Student: The target is hemoglobin subunit alpha-2 from Gadus morhua: SLSSKQKATVKDFFSKMSTRSDDIGAEALSRLVAVYPQTKSYFSHWKDASPGSAPVRKHGITTMGGVYDAVGKIDDLKGGLLSLSELHAFMLRVDPVNFKLLAHCMLVCMSMIFPEEFTPQVHVAVDKFLAQLALALAEKYR

The starting nanobody is: EVQLVESGGGLVQPGRSLTLSCAASGFTVIFYTMGWYRQAPGKQRELVAAIRVGRTNYADSVKGRFTISRDNAKNSIYLQMNSLRPEDTALYYCALQESWSYDLGPEAMSYWGQGTQVTVSS

Predicted structure:
């Protein structure tokens, strides 16, 4: 679980990256289908999976909206998640494996776009947060 | 407890400016979608401007004249209204979307303030 310091670290980093949130979302989704080709079936309607394409950017905005919502509820992720429809709008379905793969891609993109801010301490905290979010999503569907 | 308190409304002449403020408590504004909505007499409540992570949205009728902004230190959002017109006369509401939704219509908002009246007339 996250310590109080780790929760503060997550909130601070997500606040700092908010100006590039759309870019992170689009890049992470583009990376997801490239690195984990088994996920392509969830995005078969995307003819162009580049981060600049309209469908990738729209889906990235939705994904990051849901992730930011979860940051706001970091003290009670399980009780704070309002519906499965927000994650269904990720177009990844609410399969914990797919979210874990996306989380890996998000961490890579965060480190690429915010290299100075994405310190090892931030990395550990954000990784733990995304893992806790994945668990909360998995419990909600089970 | 979530509270949204609007202020800054008033009577102004056409062409003048006003700044609306919405002080929020019970949540941290940067992580959520928030917006300004307005309701003129006999009309339905409509979106004026919304602010969310990485983006803002504006009604076509206010683009270029109104600016939504956020001050994280004061946990507040603002609406800067320039070049006001009589048609901008309405009760202006601050709203919060507790669960992120792509939809910015009034029905997608979870909490509302009490409203602040803006009247634009000679």
């Amino acid at each position: 679980s996250l310590s109080s310091k780790q929760k503060a670290t997550v909130k601070d980093f997500f606040s700092k990256m908010s100006t590039r949130s759309d870019d992170i979302g689009a890049e992470a989704l583009s990376r997801l289908v490239a690195v984990y080709p088994q996920t392509k079936s969830y995005f078969s309607h995307w003819k162009d999976a580049s981060p600049g394409s309209a469908p990738v950017r729209k889906h990235g905005i939705t994904t990051m909206g849901g992730v930011y919502d979860a940051v706001g509820k970091i003290d009670d992720l399980k009780g704070g998640l309002l519906s499965l429809s927000e994650l269904h709008a990720f177009m990844l379905r609410v399969d914990p494996v797919n979210f874990k793969l996306l989380a890996h891609c998000m961490l890579v993109c965060m480190s690429m776009i915010f290299p100075e801010e994405f310190t090892p301490q931030v990395h550990v905290a954000v990784d733990k947060f995304l893992a806790q979010l994945a668990l909360a999503l998995a419990e909600k569907y089970r | 407890e979530v509270q949204l308190v609007e202020s800054g409304g008033g009577l102004v002449q056409p062409g003048r400016s006003l700044t609306l403020s919405c002080a929020a408590s019970g949540f941290t504004v940067i992580f959520y979608t928030m917006g300004w909505y307005r309701q003129a007499p006999g009309k339905q409540r409509e979106l004026v401007a919304a602010i969310r992570v990485g983006r803002t949205n504006y009604a076509d009728s206010v683009k270029g004249r109104f600016t939504i902004s956020r001050d994280n230190a004061k946990n507040s959002i603002y609406l800067q209204m320039n070049s006001l017109r009589p048609e901008d006369t309405a009760l202006y509401y601050c709203a919060l979307q507790e669960s992120w939704s792509y939809d910015l219509g009034p029905e997608a908002m979870s909490y509302w303030g009490q409203g602040t009246q803006v009247t634009v007339s000679s």

All structures and effects on binding here are computed predictions, not measurements.

I'm thinking about F31V for the binder. Worth it?

Tutor: Probably not; binding is predicted to fall sharply. The binder's F31 rests against target K11, Y68, V71 and G72. With valine, the binder cannot be placed reliably, perhaps because a short side chain cannot span that patch.

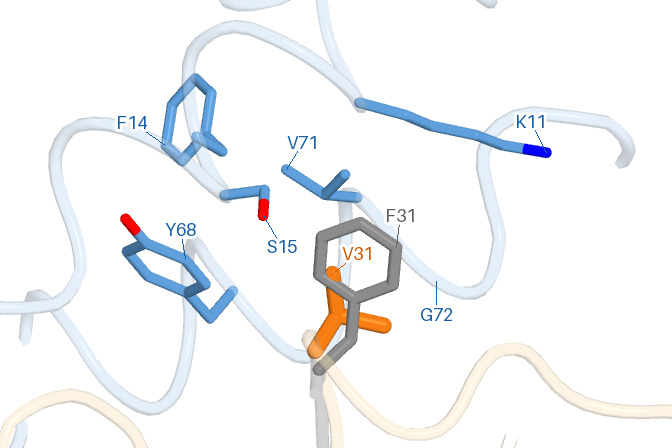
F31V, old side chain in gray and new in orange, with target residues including K11, Y68 and V71 in blue. Dashes in these pictures mark polar contacts in a single prediction; the text follows the consensus of the predictions, so the two can differ.

Student: Does I30N leave affinity intact?

Tutor: Yes, predicted affinity holds about level. Binder position 30 loses its contact with target S15, while the CDR3 loop gains contacts with target I61, D69 and L87, possibly compensating. The parent sequence stays unchanged.

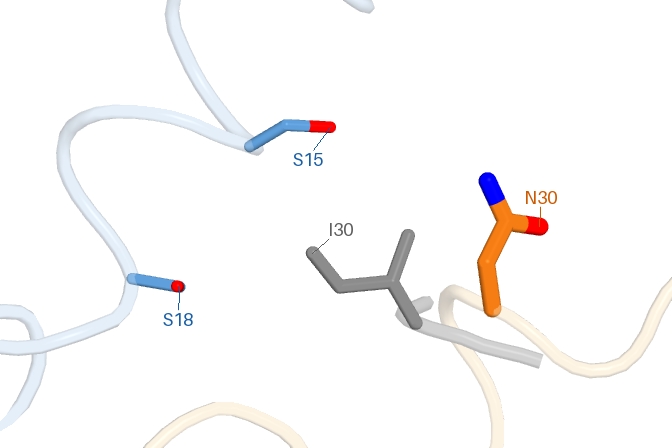
I30N beside target S15 and S18.

Student: Is the design with I30V and Y102H worth pursuing?

Tutor: Yes, it is predicted to bind better and becomes the parent sequence. The binder's V30 still touches target S15, while position 102 trades contact with target K58 for a hydrogen bond to target T62. Binder F31 also reaches target F14. The new bond may help, but neither mutation is tested alone.

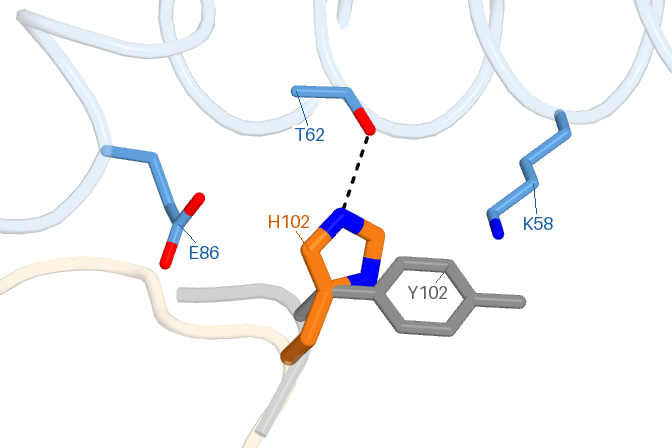
Y102H with target K58, T62 and E86.

Student: If the binder carried V53L and G54Y, would binding get stronger?

Tutor: No, it is expected to weaken. Leucine keeps valine's contact with target Y68 but loses target S18. Tyrosine replaces glycine's backbone hydrogen bond to that serine with bonds to target D22. Meanwhile, binder W100 loses target T62 and G65, so the losses may outweigh the gains.

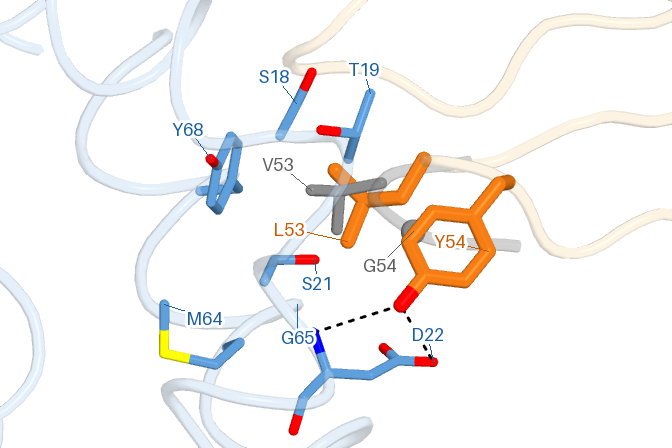
V53L and G54Y near target S18, T19, D22 and Y68.

Student: Which direction does affinity move with V30I and F31W?

Tutor: Hardly anywhere in the prediction, so neither is kept. Isoleucine touches target S15 as valine does. Tryptophan retains phenylalanine's partners and adds that same serine, suggesting this patch can accommodate a larger aromatic ring.

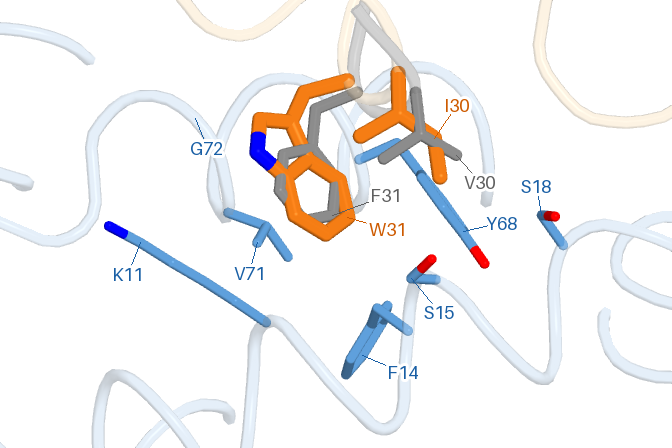
V30I and F31W with target K11, F14, S15 and Y68.

Student: Explain briefly how S99E with H102T changes binding.

Tutor: The pair erodes predicted binding. Binder position 99 loses its hydrogen bond to the backbone of target S83 and only grazes target K73, while threonine fails to keep histidine's bond to target T62. The whole binder shifts, and either mutation could be responsible.

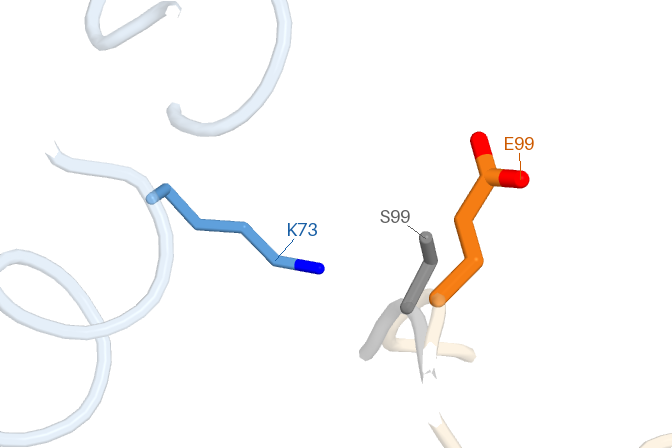
S99E near target K73, with the old binder overlaid on the new pose.

Student: What about V53H with W100K? Worth it?

Tutor: Probably not; a large drop is predicted, with no dependable binding arrangement. In the parent sequence, V53 touches target S18 and Y68, and W100 lies against target T62, G65 and E86. Polar or charged replacements may cover these surfaces poorly.

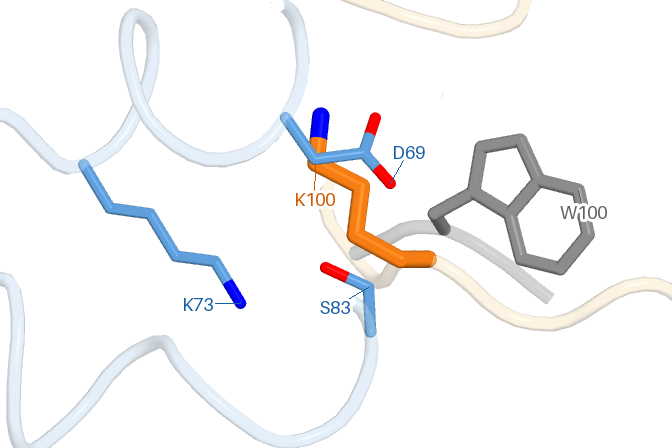
W100K near target D69, K73 and S83, with the old binder overlaid on the new pose.

Student: Do V53N and W100H leave affinity intact?

Tutor: No, modelled affinity plunges, and the binder's placement is again uncertain. Asparagine puts a polar amide where valine meets target Y68, and histidine offers less surface than tryptophan. Lost nonpolar packing at either site could explain it.

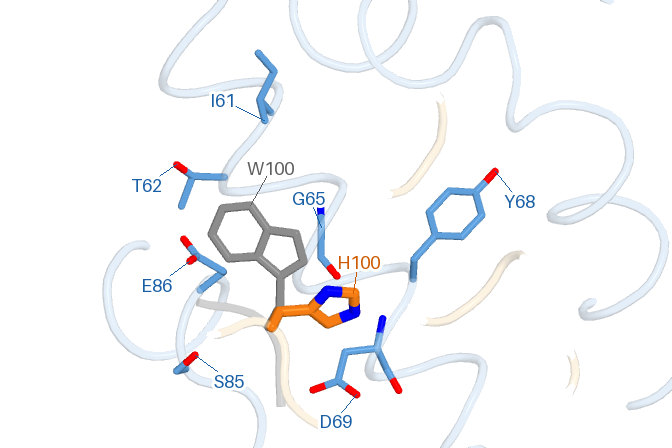
W100H with target T62, G65, D69 and E86.

Student: Is F31W with E98K worth pursuing?

Tutor: No, it is predicted to bind far worse, with no trustworthy complex. Tryptophan is tolerated alongside V30I, which casts suspicion on E98K without isolating it. The binder's E98 backbone hydrogen-bonds to target K73, and another positive charge nearby could be repelled.

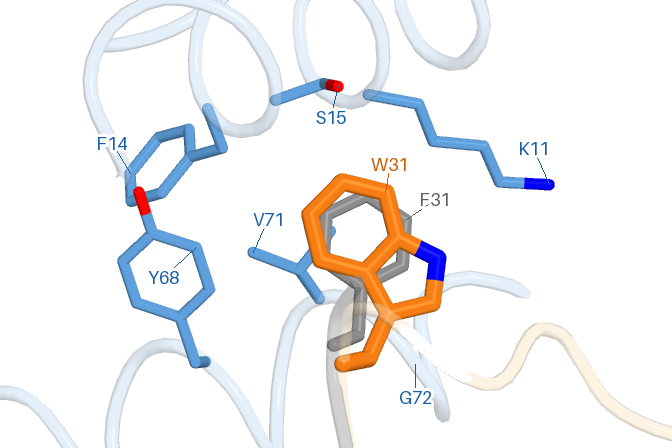
F31W among target K11, F14, Y68 and V71.

Student: If the current parent sequence carried F31V, would binding strengthen?

Tutor: No, predicted binding collapses here too, leaving the binder's position unresolved. Its F31 ring bridges target K11 and F14 on one helix and target Y68, V71 and G72 on another. Valine presumably cannot reach across.

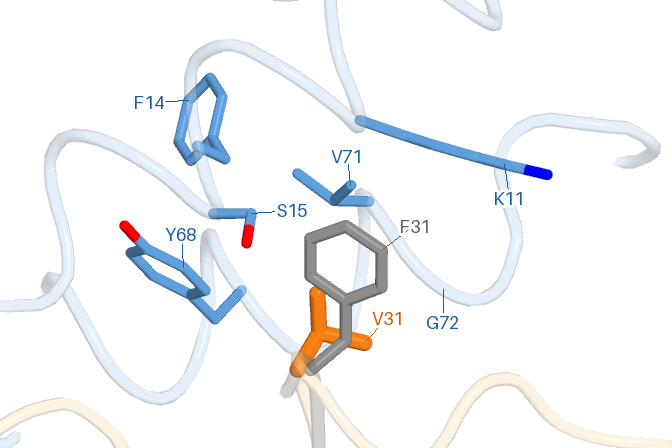
F31V facing target K11, F14, Y68, V71 and G72.

Student: Which way does affinity move with G54Q?

Tutor: Steeply upward in the prediction, making this the parent sequence. Glycine offers only a backbone hydrogen bond to target S18. Glutamine lies along target S18 through D22 and hydrogen-bonds to the backbone of target T19, S21 and D22. Its amide can both donate and accept hydrogen bonds, which likely suits this stretch. The binder's framework residue N72 also gains bonds to target S15 and S18, although binder H102 loses its bond to target T62.

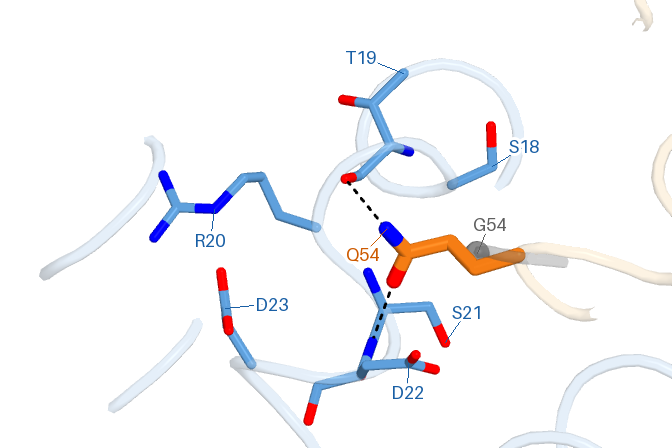
G54Q alongside target S18, T19, R20, S21 and D22.

Student: How do R52A and V53I change binding?

Tutor: They reduce computed binding. Alanine loses arginine's hydrogen bond to the backbone of target G65, and binder N72 loses its bond to target S18. Isoleucine keeps target Y68 and adds contact with that serine, apparently too little to compensate, though the two mutations' effects cannot be separated.

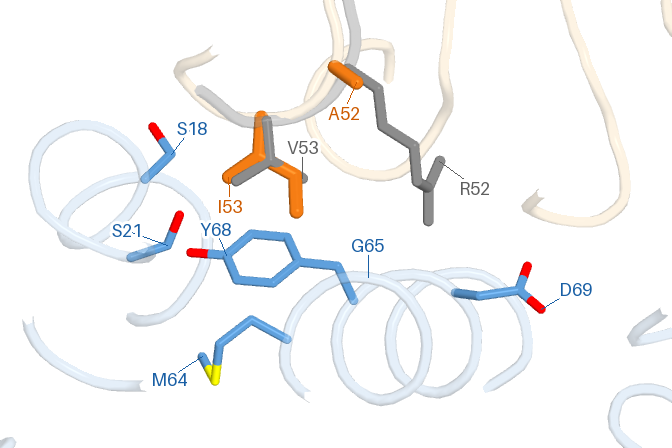
R52A and V53I near target S18, G65 and Y68.

Student: I'm considering F31I. Worth it?

Tutor: Probably not; binding is predicted to fall a long way. Isoleucine retains target Y68 and V71 but loses target K11, F14 and G72. Being hydrophobic seems insufficient here without a ring's breadth.

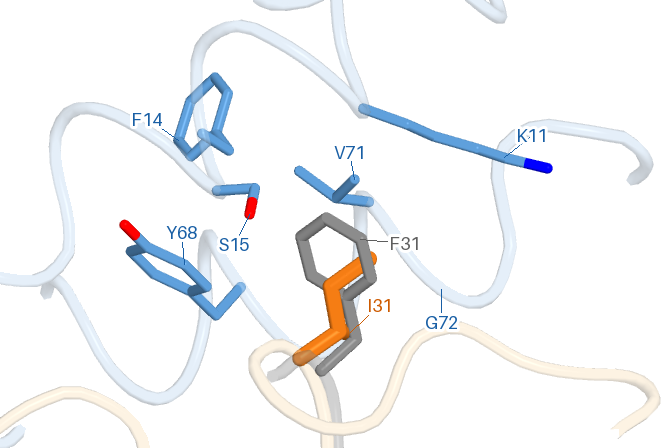
F31I with target K11, F14, Y68 and V71.

Student: Does V53H alone leave affinity intact?

Tutor: No, predicted affinity drops heavily, and no reliable placement emerges. This time the loss belongs to binder position 53 alone. A larger, polar ring probably fits poorly where valine meets target Y68.

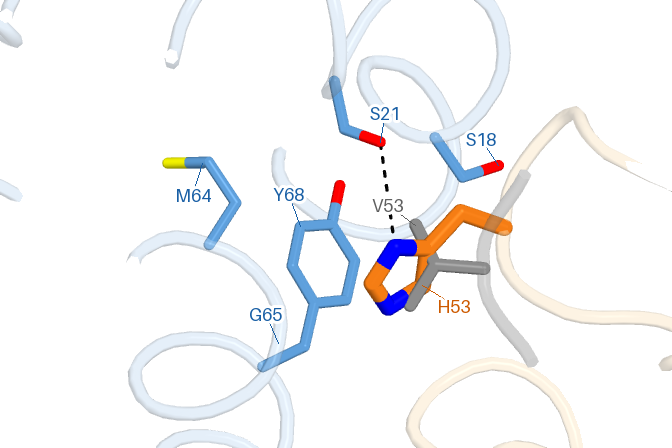
V53H near target S18, G65 and Y68.

Student: Is the design with R55T and S99E worth pursuing?

Tutor: Yes, better binding is predicted, and both join the parent sequence. Threonine only brushes target I61, which arginine rests against. Glutamate turns serine's faint contacts into a hydrogen bond with target S83, and binder W100 gains target L87. S99E also appears in a weaker design, so its effect may depend on context, or R55T may supply the gain.

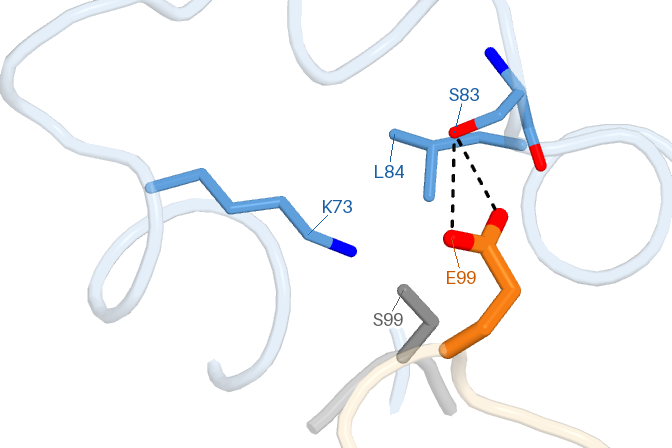
S99E beside target K73, S83 and L84.

Student: If the binder carried H102F, would binding get stronger?

Tutor: Yes, slightly, according to the prediction, so it is carried forward. Histidine skims target E86, and phenylalanine just grazes target T62. Such faint contacts do not explain the gain.

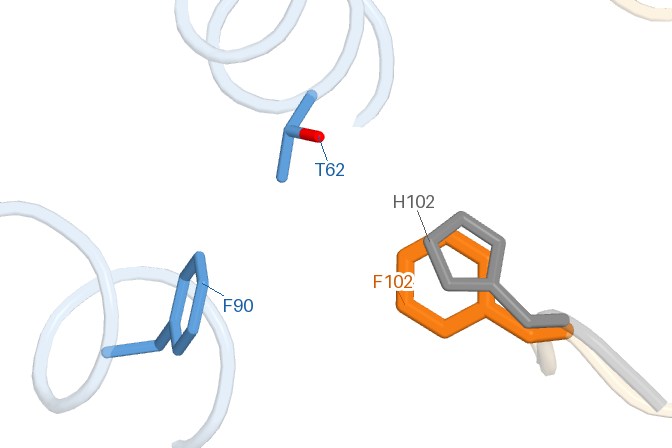
H102F with target T62 and F90.

Student: Which direction does affinity take with V53G and E98L?

Tutor: Far downward in the prediction, with no credible binding arrangement. Glycine removes the side chain touching target S18 and Y68, while leucine removes a negative charge near target K73. Either could matter, although the binder's E98 bonds to that lysine through its backbone.

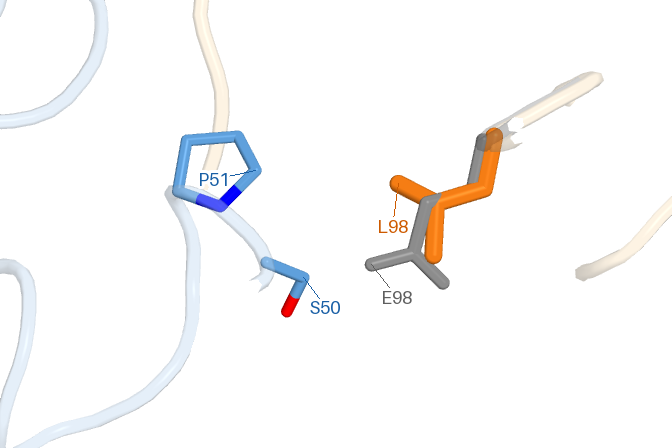
E98L near target S50 and P51, with the old binder overlaid on the new pose.

Student: Which design is best overall?

Tutor: The one carrying I30V, G54Q, R55T, S99E and Y102F relative to the start. It is predicted to bind far better, with a confidently modelled interface: EVQLVESGGGLVQPGRSLTLSCAASGFTVVFYTMGWYRQAPGKQRELVAAIRVQTTNYADSVKGRFTISRDNAKNSIYLQMNSLRPEDTALYYCALQEEWSFDLGPEAMSYWGQGTQVTVSS

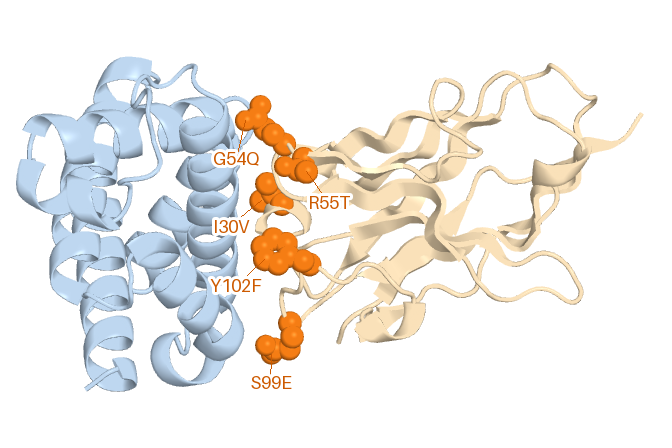
The final complex, target in pale blue and binder in pale orange, with side chains that differ from the start as orange spheres.

Student: What does this target want from a binder?

Tutor: The predictions favor an aromatic ring at binder position 31, spanning the target helices around F14 and Y68; a compact nonpolar valine at 53 against target Y68; and glutamine at 54, hydrogen-bonding to the target backbone from T19 to D22.

They also favor keeping binder R52 by target G65, binder E98 by target K73, and binder W100 across target G65, G66, D69 and L87, though that evidence comes only from paired mutations. Binder positions 30 and 102 appear more permissive. Above all, the predictions argue against valine or isoleucine at 31 and histidine at 53, and suggest caution with asparagine or glycine at 53 and a positive charge at 98.